Biochemist: What is the target, and which two sequences do we begin with? The target chain is MNVYDQAHALARSLRQHPDVVAMRLARQKVNADPQAKSMLDNFLEKSMQLQLQELGGNPPSEEEKEQLAKLSEIVFLHSDIRNLQELSMRVERLLQDIYGIIARAVQTEEE
The starting binder is ESAREVRRARRRLIKAIRKLRQLLRLMPDIEGADVFLSELFELEGEVRKADDLESLKELKGELIEIIEAILESRRKQ

Predicted structure:
């Protein structure tokens, strides 16, 4: 009944959850494909560079934003990359649902 | 500094942290990804507690350092 024991049990269930397992395998598949990895790495690096620029007080220009959007369209036409993104989104929804359950238990009286 | 300015700055920083977390989930082979994700989770918690612009500016500096560390880690791999 220890809260930490239950949290570890939840973590074990998440590691075995089909969407989490599938996301991990999709990530491995992209990593094993040099072309897909290069395309995704380029997009991720550019995304983070523009985020640094904005945080540093230099919001990206409209041209820079357009270039990232075009790069995104090309990268996510790749089926393995798109599959990874879709699974990542499903995992994010799963985690949001679990957070909602936990937050409700703290914020509201339970029946 | 007004409560509205603080709330706006907090919201922007939380969005930036969440965006970075989403990008990390896509990274196929970054060593220490769980360490970076843990750091971002802790940072988001500190941002939610911050009540003034000076504190939020310091926390933004921490986010910048995390992004730089991620980019440096990618270059070494």

Structural biologist: The target is a YlbF family regulator from a Bacillota bacterium, possibly one domain of it. The binder is a 77-residue, three-helix minibinder. Everything I describe, structures and outcomes alike, is what a structure prediction model expects, and real binding may differ.

Biochemist: What does the site look like?

Structural biologist: It is a helical surface. Target Leu44, Met48, Leu52 and Leu55 form a greasy stripe, with acidic Asp41, Glu45 and Glu92 around it. Binder helices 1 and 3 lie against this surface. On helix 1, Leu23 and Leu26 pack on target Leu44, and Arg25 pairs with target Glu92. On helix 3, Ile64 and Ile67 cover target Leu52, and Arg74 pairs with target Asp41.

Biochemist: Take helix 3 first, with I64V and I67W together. Ile64 packs on target Leu52 and Leu55, and Ile67 on target Gln51 and Leu52. What happens?

Structural biologist: This variant is expected to be a weaker binder than the starting design, which stays the current lead. Val64 keeps both leucine contacts. The Trp67 side chain hydrogen-bonds to the backbone of target Met48 and packs on Met48 and Leu52. Elsewhere, though, binder Ala16, Leu20 and Leu71 each lose a contact, perhaps because the large Trp disturbs the fit around it.

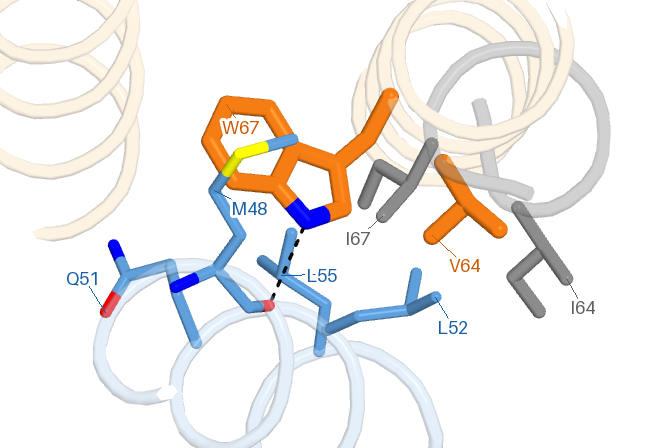
Close-up of I67W and I64V, with the old side chains in gray, the new ones in orange and target residues Met48, Gln51, Leu52 and Leu55 in blue. Each close-up shows one of several predicted models, with close polar atoms joined by dashes; some don't hold up in repeat predictions, and the text doesn't count them.

Biochemist: Next is L71R, also on helix 3. Leu71 packs on target Glu45 and Met48. How does Arg do there?

Structural biologist: It comes out ahead in the prediction and becomes the current lead. Arg71 forms a salt bridge with target Glu45 while still packing on target Met48 and now Leu52. The likely reason is charge: Leu can't pair with an acid, and Arg can.

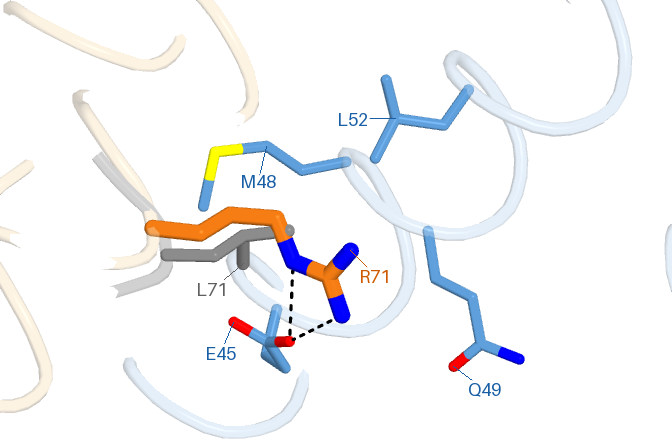
Close-up of L71R beside target residues Glu45, Met48, Gln49 and Leu52.

Biochemist: Now L13W on helix 1 with I67N on helix 3. Leu13 hardly reaches target Leu55, while Ile67 packs on target Met48, Gln51 and Leu52.

Structural biologist: The model sees no real difference, so the lead is unchanged. Trp13 now packs on target Leu55. The Asn67 side chain hydrogen-bonds to target Gln51 and to the backbone of target Met48, though Arg74 loses its packing on Met48. The new polar contacts may roughly offset the lost greasy surface.

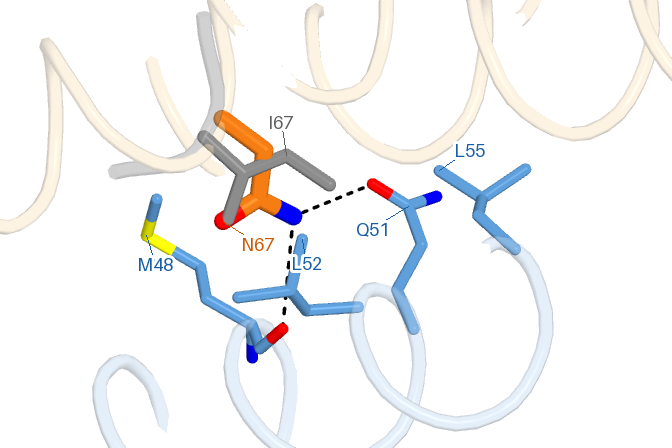
Close-up of I67N with target residues Met48, Gln51, Leu52 and Leu55.

Biochemist: Back on helix 1, the variant is R21K with R25L. Both arginines form salt bridges with target Glu92, and the backbone of residue 25 also hydrogen-bonds to target Arg27.

Structural biologist: The modelled interface improves, and both changes are carried forward. Lys21 only just reaches target Glu92 and Gln96. Leu25 gives up its salt bridge but packs on target Met23, Ser88 and Glu92, and its backbone bond to Arg27 survives. Greasy contact at 25 may be worth more than the lost charge pairing, though the two changes weren't separated.

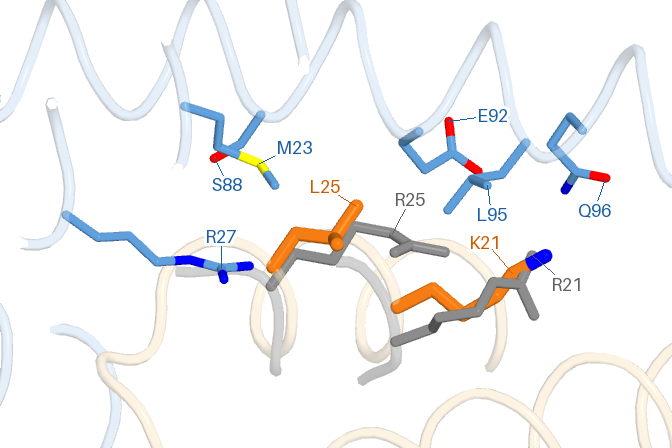
Close-up of R25L and R21K near target residues Met23, Arg27, Ser88, Glu92, Leu95 and Gln96.

Biochemist: Would a bigger side chain suit position 25? The next variant has L25F, plus L63Q on helix 3, where Leu63 packs on target Leu55.

Structural biologist: It is predicted to bind about as well as the current lead, which stays in place. Phe25 spreads further, adding target Val91 and Leu95 to its contacts. Gln63 still packs on Leu55 and gains a hydrogen bond to target Gln51. Leu20, however, loses target Met48. Extra size at 25 may simply bring little that Leu doesn't already provide.

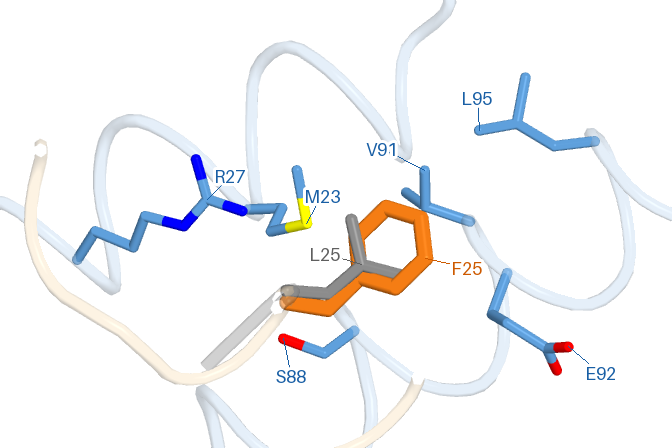
Close-up of L25F with target residues Met23, Arg27, Ser88, Val91, Glu92 and Leu95.

Biochemist: Then L23A with I64L. Leu23 on helix 1 packs on target Phe43, Leu44 and Ser47, and Ile64 on helix 3 on target Leu52 and Leu55.

Structural biologist: This one is less likely to bind, by the model, and isn't kept. Leu64 holds the same two leucines as Ile did. Ala23 has almost no contact left, just a faint one with target Leu44. The lost bulk at 23 is the likelier cause, but the pair was only tried together.

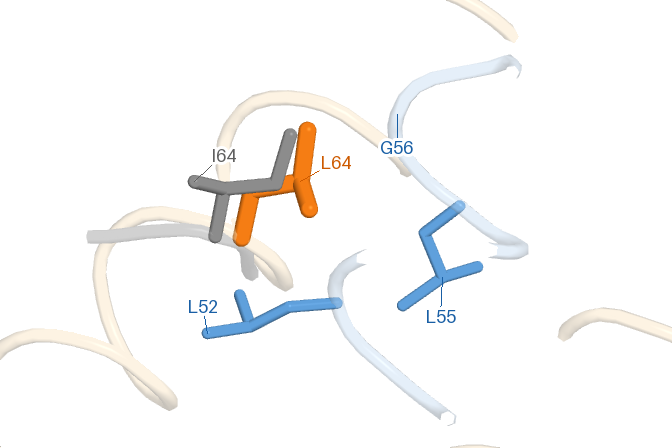
Close-up of I64L beside target residues Leu52, Leu55 and Gly56.

Biochemist: What about L25H with R71L? Leu25 packs on target Met23, Ser88 and Glu92. Arg71 has its salt bridge with target Glu45, and this change restores the original Leu.

Structural biologist: The variant is predicted to destabilize the complex, so the lead stands. His25 hydrogen-bonds to target Glu92 but loses target Met23. Leu71 packs on target Glu45 and Met48 without any charge pairing. Losing the salt bridge fits the gain seen when Arg71 was introduced, but His25 may share the blame.

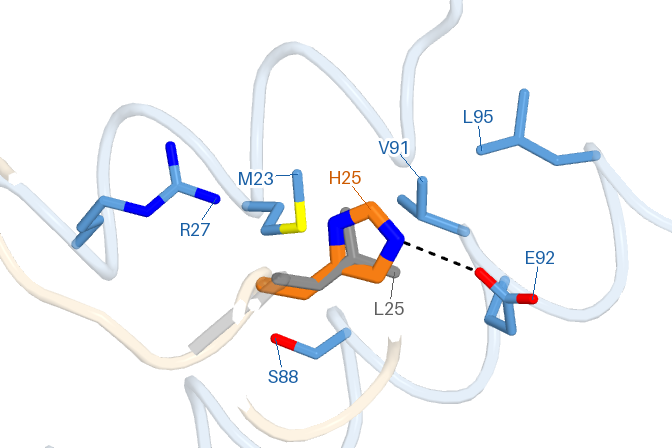
Close-up of L25H with target residues Met23, Arg27, Ser88, Val91, Glu92 and Leu95.

Biochemist: Now A16R on helix 1 and K60H on helix 3. Ala16 touches the target through a backbone hydrogen bond to Gln51, and Lys60 packs on target Leu55.

Structural biologist: It falls behind the current lead in the prediction and is dropped. On paper the contacts look richer: Arg16 keeps the backbone bond, pairs with target Glu54 and packs on Leu55, while the His60 side chain bonds to the backbone of Leu55. The contacts don't explain the result.

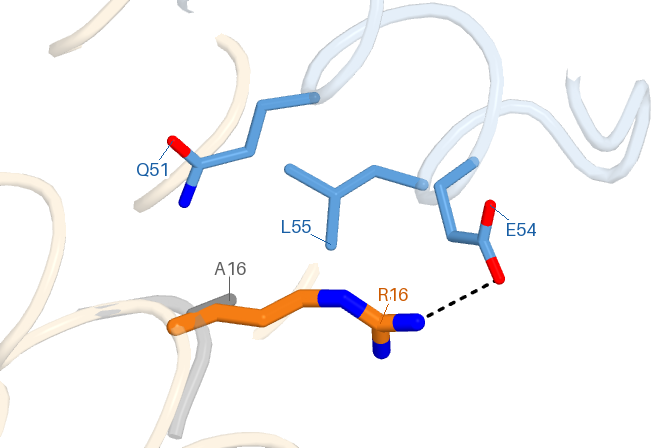
Close-up of A16R near target residues Gln51, Glu54 and Leu55.

Biochemist: A single change next: R18Q, on helix 1. Arg18 only grazes target Gln96.

Structural biologist: Predicted binding is essentially unchanged, and Arg18 stays. Gln18 merely grazes target Glu92 instead. With so little contact before or after, there is probably little to win or lose.

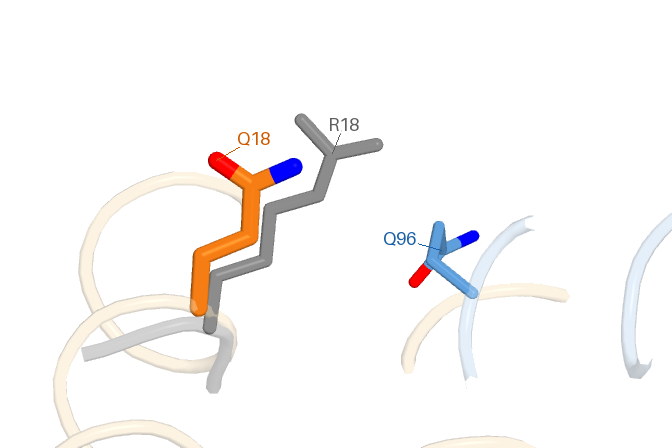
Close-up of R18Q with target residue Gln96.

Biochemist: And F41N, alone, on helix 2? Phe41 packs on target Leu95, Gln96 and Tyr99.

Structural biologist: That is expected to be a weaker binder, so Phe41 remains. Asn41 just brushes target Tyr99, and Leu25 loses target Met23 as well. Since this is the only change, the drop belongs to it; a small polar side chain probably can't replace the greasy contact with Leu95 and Tyr99.

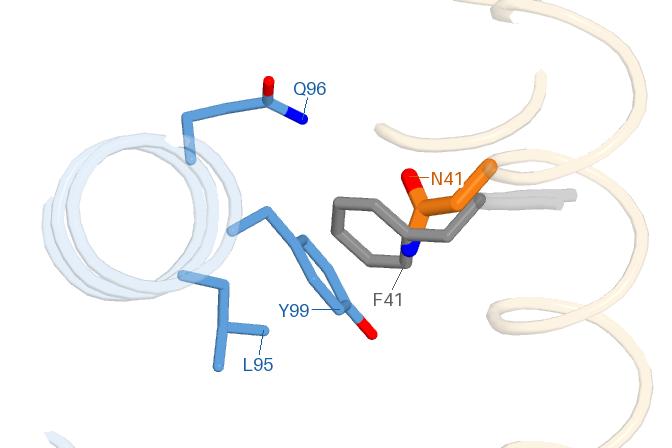
Close-up of F41N beside target residues Leu95, Gln96 and Tyr99.

Biochemist: Two histidines now, Q22H on helix 1 and L63H on helix 3. Gln22 packs on target Glu92, and Leu63 on target Leu55.

Structural biologist: The prediction puts it level with the current lead, so nothing changes. His22 hydrogen-bonds to target Glu92. His63 bonds to target Gln51 and still packs on Leu55. Leu25 loses target Met23, which may cancel what the new polar contacts add.

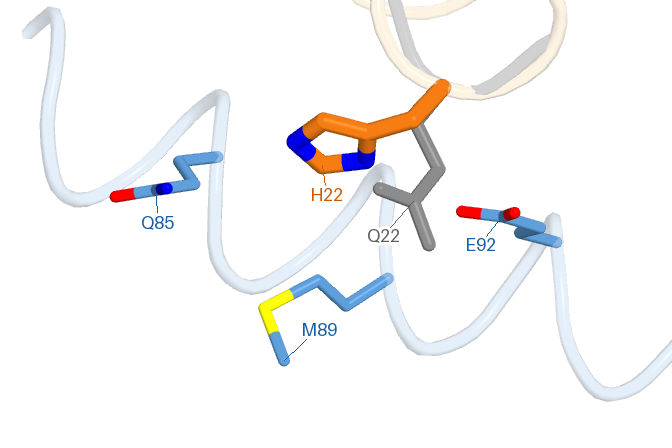
Close-up of Q22H with target residues Gln85, Met89 and Glu92.

Biochemist: Does the charge matter at position 44? E44Q is on helix 2, where Glu44 hydrogen-bonds to target Gln96.

Structural biologist: Apparently not: the model scarcely distinguishes the two, and Glu44 is kept. Gln44 makes the same hydrogen bond to target Gln96, which probably explains the tie.

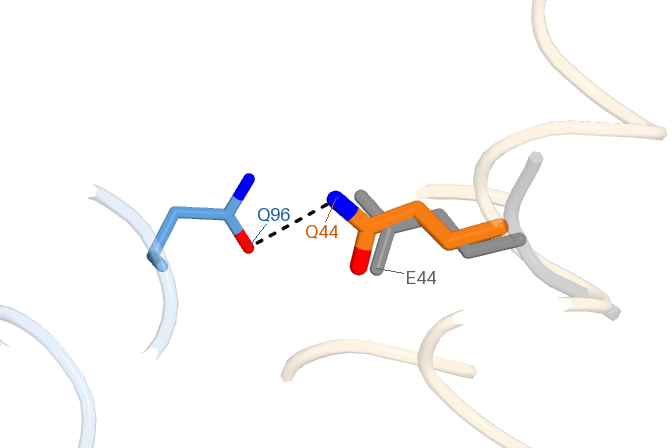
Close-up of E44Q near target residue Gln96.

Biochemist: Next, G45F on helix 2 with R74I on helix 3. Gly45 has no steady target contact. Arg74 pairs with target Asp41, bonds to its backbone and packs on target Leu44 and Met48.

Structural biologist: The modelled interface deteriorates badly, and the lead holds. Phe45 packs on target Tyr99 and Ala103, but Ile74 retains only Met48. Ile has no charge to offer Asp41, a plausible reason for much of the fall, although Phe45 can't be cleared.

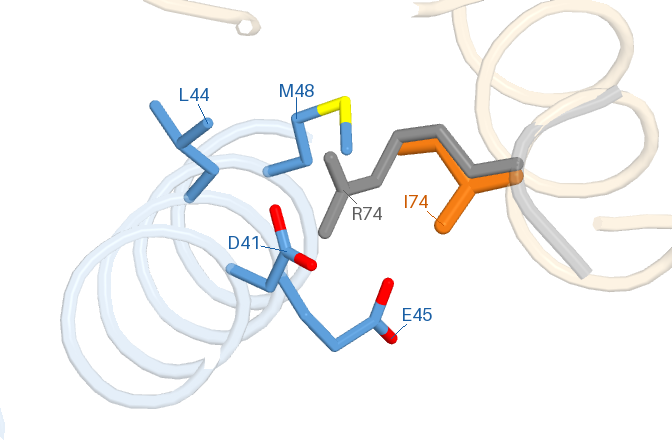
Close-up of R74I with target residues Asp41, Leu44, Glu45 and Met48.

Biochemist: Try an aromatic there instead: R74F, with M27Q in the loop after helix 1. Met27 packs on target Leu44 and Met48, and its backbone bonds to target Arg27.

Structural biologist: This variant also comes out behind, and neither change is adopted. Phe74 packs on target Asp41, Glu45 and Met48 but can't form the salt bridge. Gln27 gains a hydrogen bond to Asp41 and loses both Met48 and the backbone bond. Either position could be responsible; at 74, the missing charge is again a fair suspect.

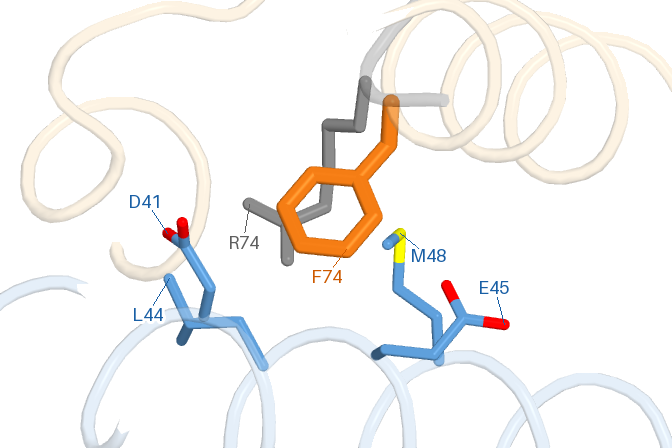
Close-up of R74F beside target residues Asp41, Leu44, Glu45 and Met48.

Biochemist: What if position 27 carries a positive charge? The variant is M27K with K60E, Lys60 being the helix 3 residue that packs on target Leu55.

Structural biologist: It is predicted to be a much weaker binder, and the lead is untouched. Lys27 does pair with target Asp41 and packs on target Leu40 and Leu44, but it loses Met48 and the backbone bond to Arg27. Glu60 still packs on Leu55. A charged side chain may suit this greasy spot poorly, though K60E reverses a charge at the same time.

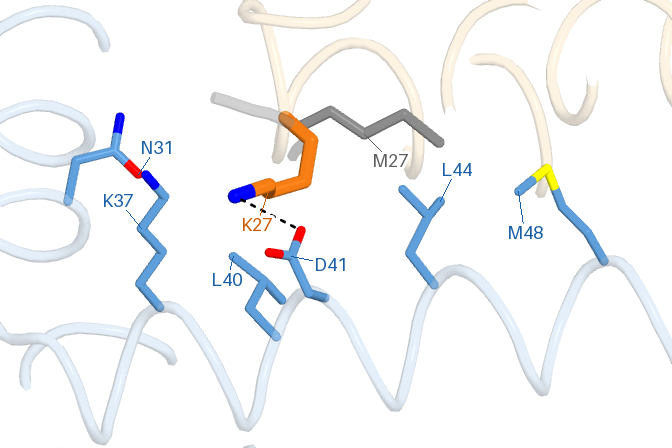
Close-up of M27K with target residues Asn31, Lys37, Leu40, Asp41, Leu44 and Met48.

Biochemist: Back to position 16, with A16D and L63W. Ala16 has its backbone bond to target Gln51, and Leu63 packs on target Leu55.

Structural biologist: The complex is predicted to be less stable, so both originals stay. Asp16 loses the backbone bond and hardly meets the target. Trp63 packs on both Gln51 and Leu55. Position 16 may have little room for anything larger than Ala, which would fit the Arg variant too, but both times a second change was present.

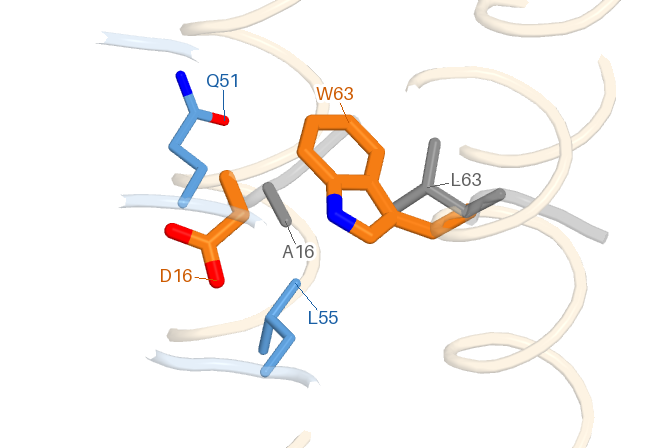
Close-up of L63W and A16D with target residues Gln51 and Leu55.

Biochemist: G45A puts a much smaller side chain than Phe at position 45, this time alone. Gly45 itself makes no steady contact.

Structural biologist: No meaningful shift is predicted, and Gly45 stays. Ala45 packs on target Tyr99, but one small methyl group probably adds too little to matter.

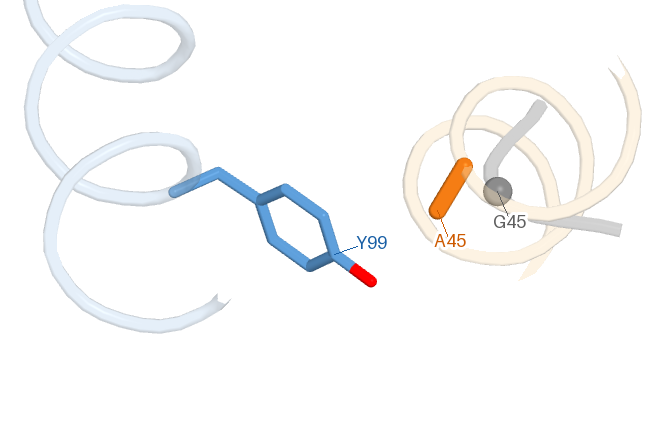
Close-up of G45A beside target residue Tyr99.

Biochemist: Now L26M on helix 1 with F41L on helix 2. Leu26 packs on target Leu44, Leu84 and Gln85, and Phe41 on target Leu95, Gln96 and Tyr99.

Structural biologist: It is more likely to bind, by the model, and replaces the current lead. Met26 trades Leu44 for target Phe76 and keeps Leu84 and Gln85. Leu41 keeps Leu95 and Tyr99, while nearby Leu37 now packs on Leu95 too. Both sites stay greasy, which probably helps, but the gain can't be assigned to either change.

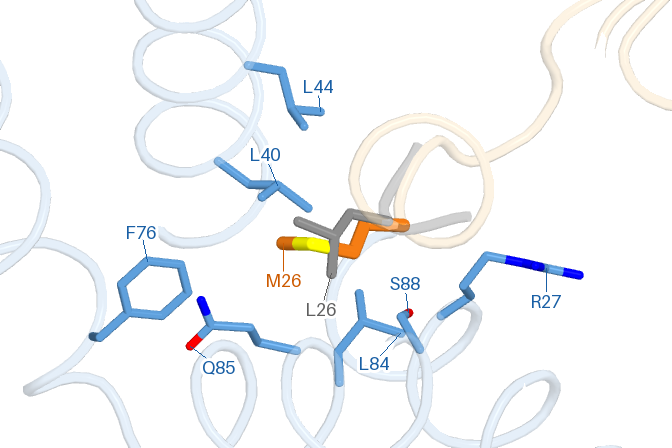
Close-up of L26M with target residues Arg27, Leu40, Leu44, Phe76, Leu84, Gln85 and Ser88.

Biochemist: And K19Y, on helix 1? Lys19 barely meets target Gln51 and Gln85.

Structural biologist: It matches the current lead without passing it, so Lys19 is retained. Tyr19 hydrogen-bonds to target Ser47 and packs on it, but Leu23 loses Ser47 and Met26 loses Phe76. The new contacts may only make up for those losses.

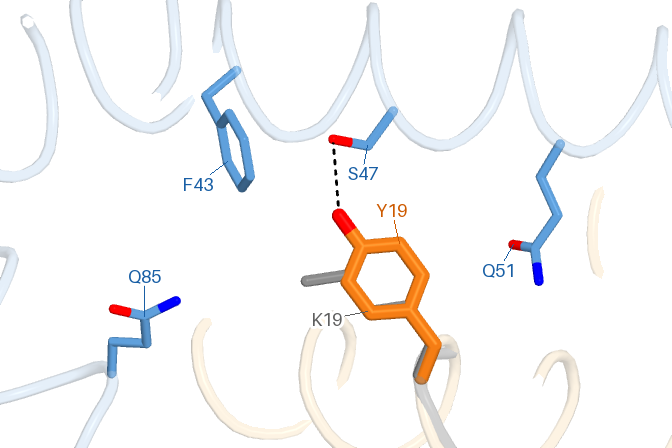
Close-up of K19Y near target residues Phe43, Ser47, Gln51 and Gln85.

Biochemist: So which design finishes best, and how does it differ from the start?

Structural biologist: The best is the one with L71R, R21K, R25L, L26M and F41L. The model is confident in its interface and expects it to be a far stronger binder than the starting design. Its sequence is ESAREVRRARRRLIKAIRKLKQLLLMMPDIEGADVFLSELLELEGEVRKADDLESLKELKGELIEIIEAIRESRRKQ

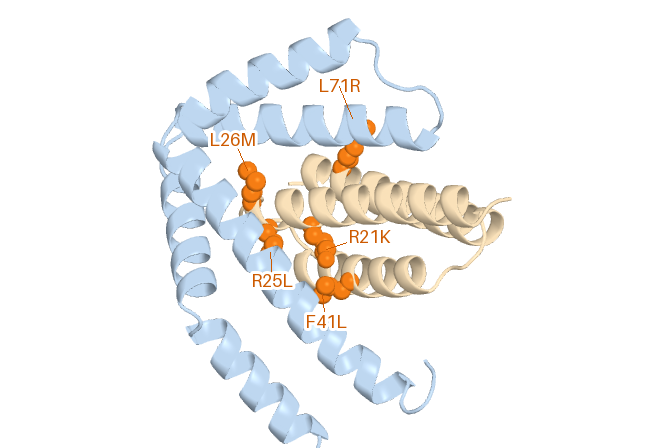
The whole final complex, with the target in pale blue, the binder in pale orange and the side chains that differ from the start as orange spheres.

Biochemist: What does this target want from a binder, then?

Structural biologist: The predictions favor greasy side chains where helix 1 crosses the target. Leu25 sits against target Met23 and Ser88; Phe does as well there, while Arg and His appear only in weaker variants, each alongside another change. Leu23 likely needs its bulk, and Met26 fits near target Phe76 and Leu84. In the loop, Met27 looks better than Gln or Lys, with the same caution about paired changes.

Biochemist: And the other two helices?

Structural biologist: On helix 2, position 41 favors Leu or Phe against target Leu95 and Tyr99, and Asn alone weakens the prediction. On helix 3, Arg is favored at 71, facing target Glu45, and probably at 74, facing target Asp41. Ile64 covers target Leu52 and Leu55, and Ile67 covers Leu52 with Met48; no replacement tried at either gives a gain.

Biochemist: What is best avoided, and where is there freedom?

Structural biologist: Avoid giving up the positive charges opposite Asp41 and Glu45, and be wary of larger side chains at Ala16. Positions 18 and 44 accept Gln, 45 accepts Ala, and 19 accepts Tyr, all without a predicted benefit. Above all, don't judge a change by its new contacts alone: several variants gain a hydrogen bond or salt bridge and are still predicted to bind no better, or worse.